Student: How does a binder cover a greasy patch ringed by charged side chains and exposed loop backbone? That is the problem at this site on an HxlR family transcriptional regulator from Sphingobacterium sp. Ag1.

The target: MVSDFLFVLNGKWKLPILISLRFENKRFSEISKSIPGITERMLSKELRFLELNNLIKRTIYGNYPVRIEYEITEHGKTLDLVLLELKKWAQKHGEILFDSDC

The starting minibinder: PSELEKAYERLIEAAKKFGMDKKTIRVARKAQKSGSSLIAIIYMLIIFLDIREKTKKSDNEKDKKELIKALLQVLTLLNEEYEKNQ

Computed backbone of the complex, before any changes:
Amino acid sequence: MVSDFLFVLNGKWKLPILISLRFENKRFSEISKSIPGITERMLSKELRFLELNNLIKRTIYGNYPVRIEYEITEHGKTLDLVLLELKKWAQKHGEILFDSDC
Amino acid sequence: PSELEKAYERLIEAAKKFGMDKKTIRVARKAQKSGSSLIAIIYMLIIFLDIREKTKKSDNEKDKKELIKALLQVLTLLNEEYEKNQ
């Protein structure tokens, strides 16, 4: 849905976090290390917002040290479809807007 | 040079080192010169699709990780700029 794409553009961290998850970063520390400048508080906050919007889910493994992993939901994976449509749109209109060689 | 300009140069250097196509490098340069943070974000997302496809096949974890980090740094700075202009 286009509204989900606009949501991830709100704030500097949501889009980088989602893209990080697309590169097999699953654990909090992996995501944090992949995004220069993000603090643990900022990451925790943004992960909560993404979870509330059904773009990611949190899975808890184990009993006595728990392991927490984050992954994109099936709804969140539709981001690739939105990106493909944006690529098509930008190709068509980008030639008009950016680069009018004629 | 600005933090964003330095981030673009790190991305382009990392992309060359990893072996991304010249087409990918040109799109990164277009993003750099676009004059619009939203348009630059769209270009970066197009590059993300190419990088993800290429890195799935690669065992070069060091160069892959550096490329991904550079991409995410550019995206972070662009989103910050986009947010400030809203």
């Amino acid at each position: 849905m286009v509204s989900d794409f606009l949501f991830v553009l709100n704030g500097k961290w949501k889009l980088p976090i989602l893209i990080s998850l697309r590169f097999e970063n699953k654990r909090f520390s992996e995501i944090s290390k992949s995004i220069p400048g993000i603090t643990e508080r900022m990451l925790s906050k943004e992960l909560r917002f993404l979870e509330l919007n059904n773009l990611i889910k949190r899975t808890i493994y184990g009993n006595y040290p728990v392991r927490i992993e984050y992954e994109i939901t099936e709804h969140g994976k539709t981001l690739d479809l939105v990106l493909l449509e944006l690529k098509k749109w930008a190709q068509k209109h980008g030639e008009i807007l950016f680069d009018s060689d004629c | 040079p600005s933090e964003l300009e330095k981030a673009y140069e790190r991305l382009i250097e990392a992309a060359k080192k990893f072996g991304m196509d010249k087409k990918t490098i040109r799109v990164a340069r277009k993003a750099q010169k676009s004059g619009s943070s939203l348009i630059a974000i769209i270009y970066m997302l197009i590059i993300f699709l190419d990088i993800r496809e290429k890195t799935k096949k690669s065992d070069n974890e060091k160069d892959k990780k550096e490329l991904i980090k550079a991409l995410l740094q550019v995206l972070t700075l662009l989103n910050e700029e986009y947010e400030k202009n809203q």

Tutor: The binder meets it with helices 3 and 4. All structures and binding effects here come from computation, not measurement. Each round makes replacements in the template, the best design so far.

Student: Suppose someone swaps in K30R/I39L. Is that an upgrade?

Tutor: More of a wash, by prediction, so the template stays. Binder Arg30 gains contact with target Leu97, while position 39 still has no steady partner. Contacts with target Phe5 and Phe98 disappear elsewhere.

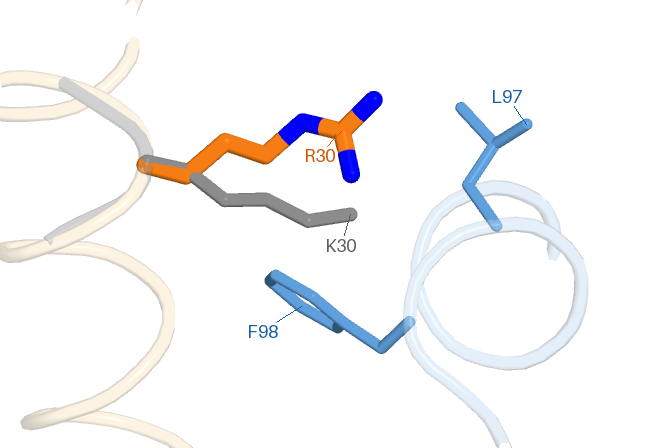
K30R near target Leu97 and Phe98, with the old binder overlaid on the new pose: old side chain gray, new orange, target residues blue. These views use one predicted model apiece and draw its polar contacts as dashes; only those that persist from model to model count as bonds in the text.

Student: Is binding gained or reduced with I41Y/I68Y?

Tutor: Greatly reduced, in the prediction. The binder's isoleucines lie against target Leu9 and Phe23, respectively. Tyrosines may be too bulky there, but no reliable complex emerges to show it.

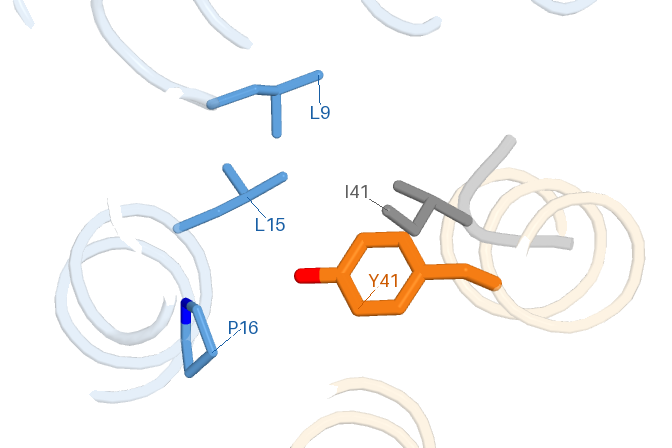
I41Y with target Leu9, Leu15 and Pro16.

Student: Does R52Y/K69I reduce affinity?

Tutor: No, predicted affinity seems steady, and the template stands. Binder Tyr52 stays against target Arg22 and Phe23, shedding both a like-charge pairing and a backbone hydrogen bond with Arg22. Binder Ile69 adds target Ser34, while packing on target Ile19 thins. Gains and losses may cancel.

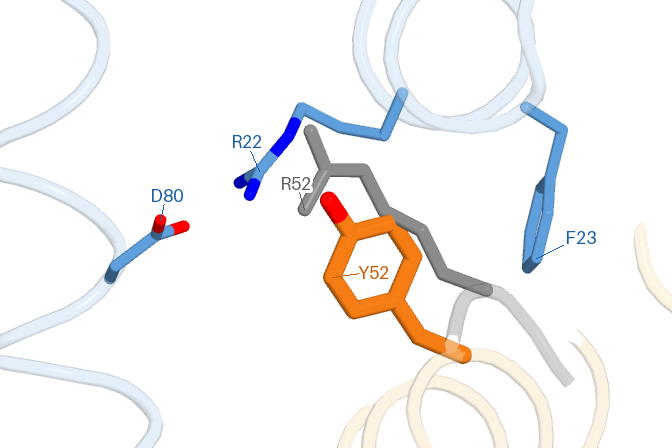
R52Y with target Arg22, Phe23 and Asp80.

Student: Would L72Q/Y82W be an upgrade?

Tutor: No, a predicted downgrade. Binder Gln72 hydrogen-bonds to the backbone of target Pro16 but loses leucine's contacts with Ser20 and Ser34. Binder Trp82 touches target Leu9, as tyrosine does. The new bond may not repay burying a polar amide.

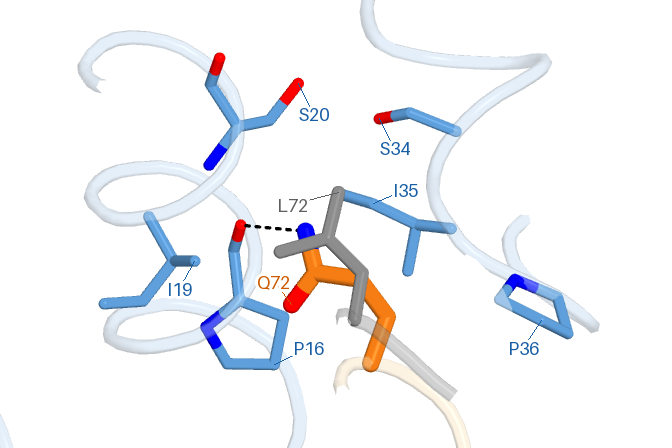
L72Q with target Pro16, Ile19, Ser20 and Ser34.

Student: Do we gain or lose binding with I68L/K69Q?

Tutor: We are predicted to lose it. Binder Leu68 keeps target Phe23, while binder Gln69 trades target Pro36 for Ser34 and a hydrogen bond to the Lys33 backbone. Packing lost elsewhere, on target Leu9, Ile19 and Phe98, may outweigh that bond.

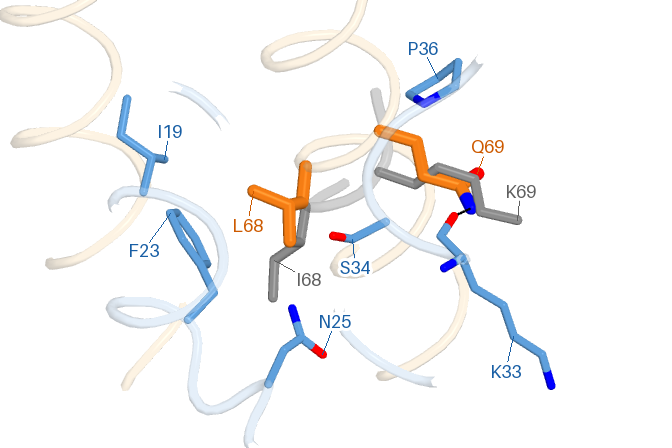
I68L/K69Q with target Phe23, Lys33, Ser34 and Pro36.

Student: Does F48N/N79E lower affinity?

Tutor: Yes, predicted affinity falls sharply, with no dependable binding arrangement. Binder Phe48 spans target Ile19, Arg22, Phe23 and Leu83, which a small amide probably cannot cover. Binder Asn79 sits against target Lys12 and Leu15, where a partly buried charge could also be costly.

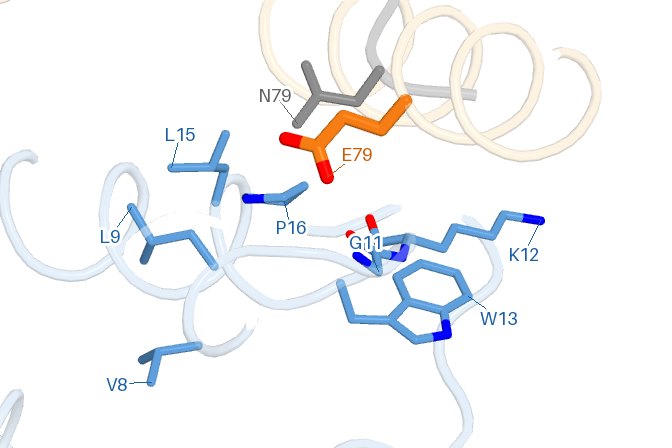
N79E with target Leu9, Lys12 and Leu15.

Student: Suppose the next round brings I39E/N79H. An upgrade?

Tutor: No, a computed downgrade. Binder His79 leaves target Leu15 for Leu9 and a hydrogen bond to the Gly11 backbone; binder Glu39 makes no lasting contact. Binder Arg52 exchanges its bond to target Arg22 for a salt bridge with Asp80. Packing lost by binder Ile41 and Leu45 may tip the balance.

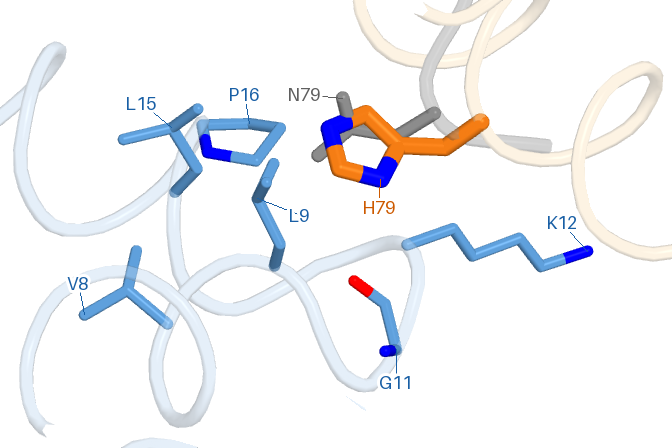
N79H with target Leu9, Gly11, Lys12 and Leu15.

Student: Is binding gained or reduced with I42L/L45R?

Tutor: Heavily reduced, as modelled, and the binder's placement becomes uncertain. Binder Ile42 has no steady partner, but Leu45 nestles among target Phe5, Leu15, Ile19 and Leu83. Putting a charge in that oily pocket is the likelier culprit.

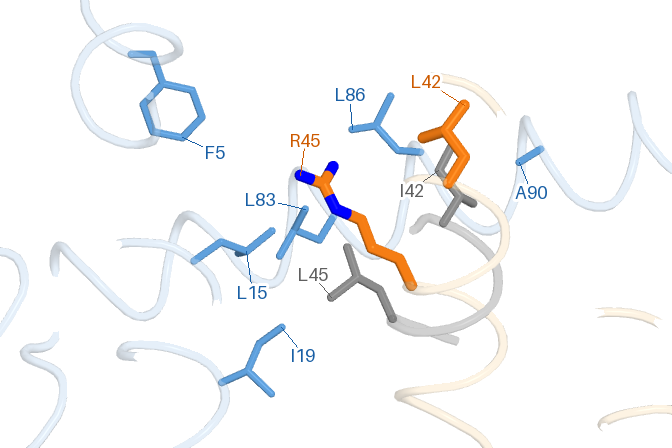
I42L/L45R with target Phe5, Leu15, Ile19 and Leu83.

Student: Does L45V/L75P weaken affinity?

Tutor: Yes, expected affinity drops steeply, without a trustworthy complex. Valine shortens the binder's reach into that same pocket. Proline replaces a leucine touching target Ile19 and, lacking a backbone NH, probably disrupts helix 4.

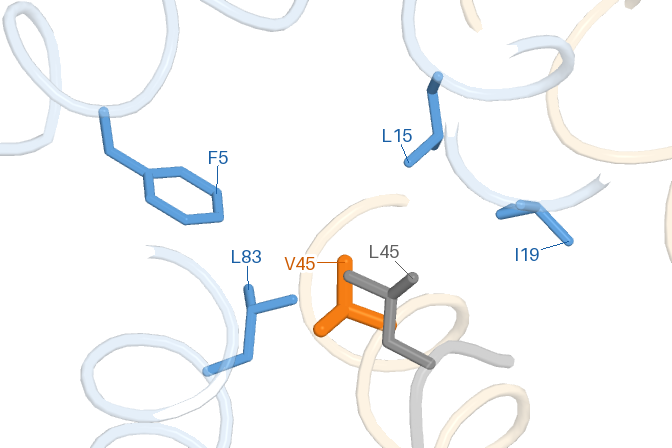
L45V with target Phe5, Leu15, Ile19 and Leu83.

Student: Would swapping in L72F/E83L improve binding?

Tutor: No, it is a modelled downgrade. Binder Phe72 loses target Ser34 but adds Phe23, Ile35 and Pro36. The binder's new Leu83 rests on target Asn10 and Gly11, a loop that glutamate only grazes. These broader contacts do not explain the decline.

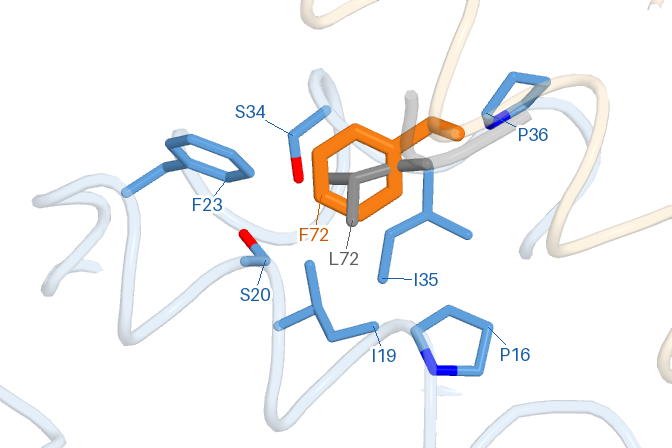
L72F with target Pro16, Ile19, Phe23, Ile35 and Pro36.

Student: Does binding rise or fall with L71E/L75M?

Tutor: It falls a long way in the prediction, leaving no credible pose. The binder's leucines touch target Phe23 and Ile19, respectively. Methionine remains greasy, so I suspect the glutamate's charge more, though the pair cannot be separated.

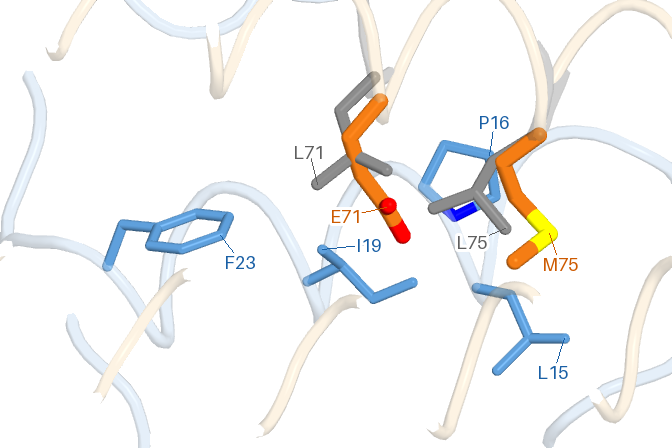
L71E/L75M with target Leu15, Pro16, Ile19 and Phe23.

Student: Does Q73H/E83N reduce affinity?

Tutor: No, predicted affinity increases, and this becomes the template. Binder His73 keeps target Pro36. Where glutamate only brushes the target loop, binder Asn83 settles against Asn10 and Gly11 and hydrogen-bonds to the backbone of Leu9 and Gly11. Binder Asn79 also bonds to target Leu9. An amide can both donate and accept hydrogen bonds, which may suit this loop better than glutamate or leucine, though neither replacement is tested alone.

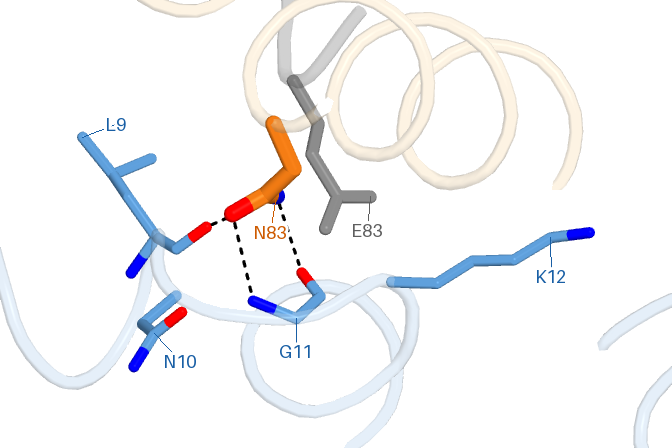
E83N with target Leu9, Asn10, Gly11 and Lys12.

Student: Is L45I/H73F an upgrade on that template?

Tutor: More of a wash, as computed, so neither is kept. Binder Ile45 touches target Phe5, Leu15 and Leu83 but misses Ile19, and binder Phe73 still meets target Pro36. The pocket apparently tolerates another hydrophobic side chain of leucine's size.

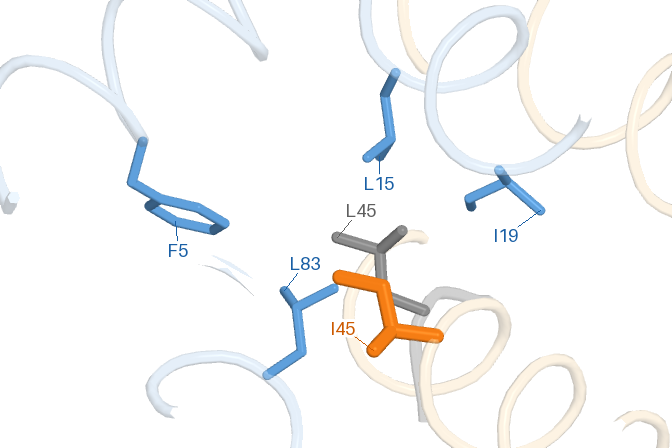
L45I with target Phe5, Leu15, Ile19 and Leu83.

Student: Is binding gained or reduced with F48Y/T76A?

Tutor: Gained, by prediction, and both replacements join the template. Binder Tyr48 keeps the ring's contacts with target Ile19, Arg22 and Phe23, reaches Leu83 and hydrogen-bonds to Asp80. Binder Ala76 touches target Lys12 and Trp13 just as threonine does, while binder Asn79 lets go of target Leu9. A ring on the greasy surface with a hydroxyl at its charged edge plausibly helps, but alanine may contribute too.

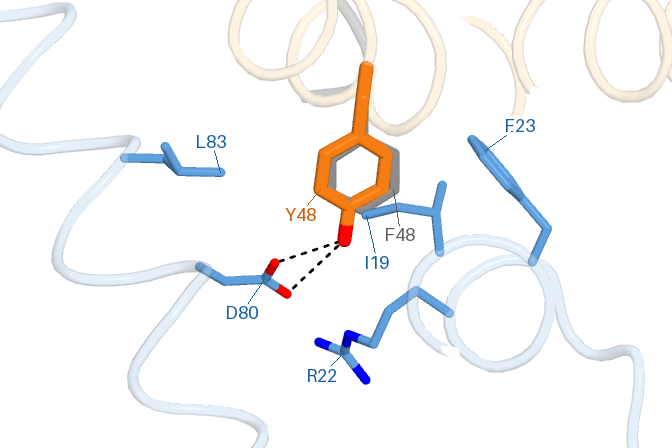
F48Y with target Ile19, Arg22, Phe23, Asp80 and Leu83.

Student: Does Y43S/I46L cost affinity?

Tutor: No, modelled affinity seems steady; the template is unchanged. Binder Ser43 largely gives up tyrosine's contacts with target Ile96 and Leu97. Binder Leu46 keeps target Lys87 and trades Leu97 for Leu83. Either that outer loop matters little, or new packing by binder Leu75 compensates.

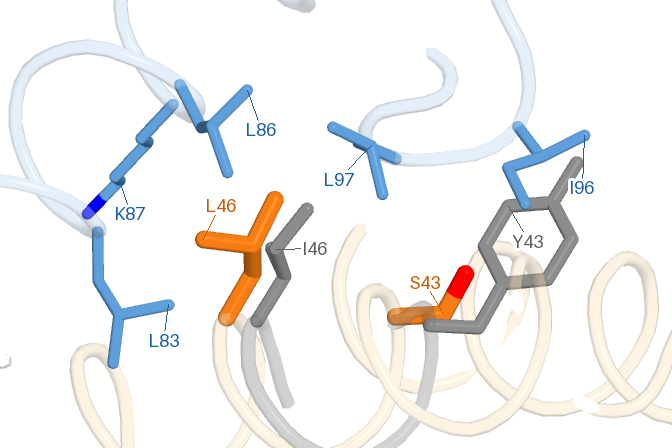
Y43S/I46L with target Leu83, Lys87, Ile96 and Leu97.

Student: Suppose M44I/K69T goes in. Would that be an upgrade?

Tutor: No, a predicted wash, and it is not carried forward. Binder position 44 has no steady target contact either way, and Thr69 meets target Pro36 as lysine does. The lysine's charge seems dispensable.

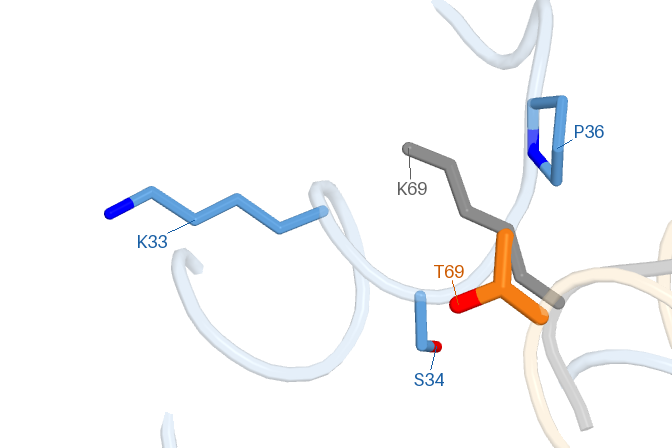
K69T with target Lys33, Ser34 and Pro36.

Student: Is binding strengthened or weakened by I68Y/L72A?

Tutor: Weakened, the prediction says. Binder Tyr68 retains target Phe23, but binder Ala72 reaches only target Ile35, abandoning Pro16, Ile19, Ser20 and Ser34. Alanine probably leaves leucine's space underfilled.

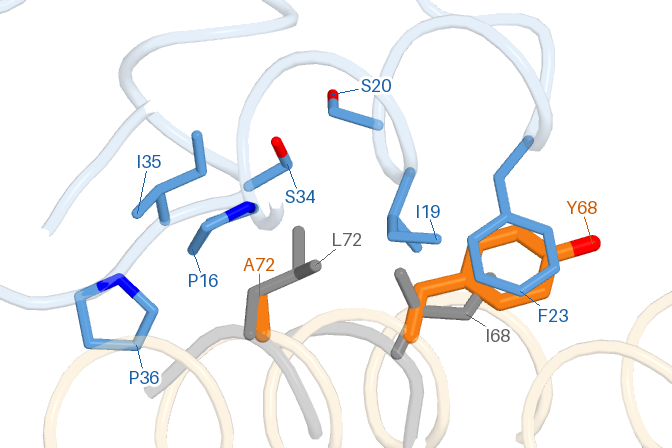
I68Y/L72A with target Pro16, Ile19, Phe23 and Ile35.

Student: Does L49A/A76Y reduce affinity?

Tutor: Yes, computed affinity decreases greatly. Binder Ala49 loses target Leu83 and Leu84. Binder Tyr76 keeps target Lys12 and Trp13 and bonds to the Pro36 backbone, yet binder Tyr48 loses its bond to target Asp80. Trimming one helix while enlarging the other may shift how the binder sits.

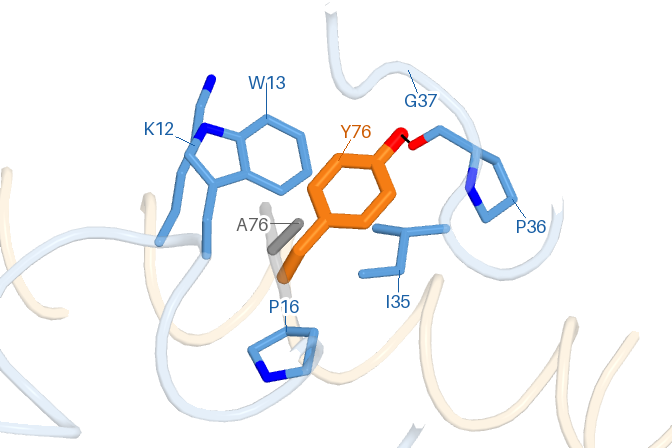
A76Y with target Lys12, Trp13 and Pro36.

Student: Would L38Q/E80M be an upgrade?

Tutor: No, a downgrade is expected. Binder Gln38 loses a faint contact with target Leu9. Binder Met80 still lies along target Lys12 but cannot form glutamate's salt bridge, probably the larger loss.

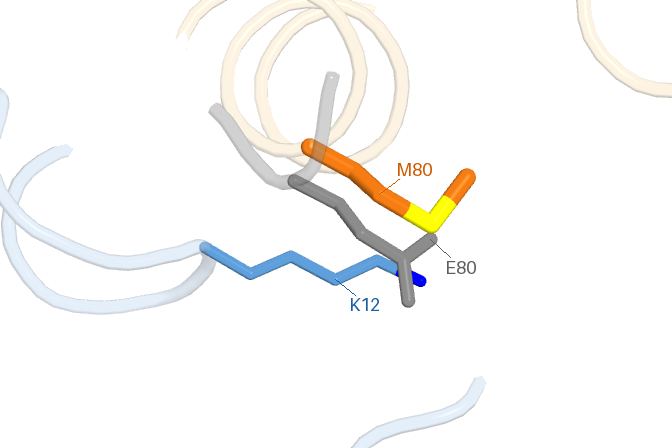
E80M with target Lys12.

Student: Which design comes out best overall?

Tutor: The template carrying F48Y/Q73H/T76A/E83N, predicted to bind far better than the start: PSELEKAYERLIEAAKKFGMDKKTIRVARKAQKSGSSLIAIIYMLIIYLDIREKTKKSDNEKDKKELIKALLHVLALLNEEYNKNQ

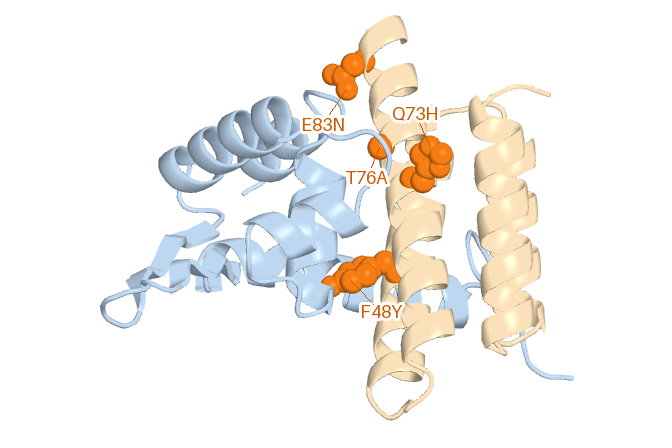
The whole final complex, with the target pale blue, the binder pale orange and side chains that differ from the start as orange spheres.

Student: What does this target want from a binder?

Tutor: The predictions favor a fitted hydrophobic center with polar partners around it, though paired replacements make each position's role an inference. In the center, they favor binder leucine or isoleucine at 45 against target Leu15 and Leu83, an aromatic ring at binder 48 over target Ile19 and Phe23, and the binder's leucines kept at 49, 71, 72 and 75.

At the rim, they favor binder Tyr48 bonding to target Asp80, binder Asn83 bonding to the backbone of target Leu9 and Gly11, and binder Glu80 pairing with target Lys12, with a small side chain at binder 76. Binder positions 43, 69 and 73 look more forgiving.

They disfavor charges in the oily center, proline within helix 4, and shrinking or enlarging the binder's Leu72. Extra contacts alone do not promise better predicted binding, especially when a new hydrogen bond comes at the price of central packing.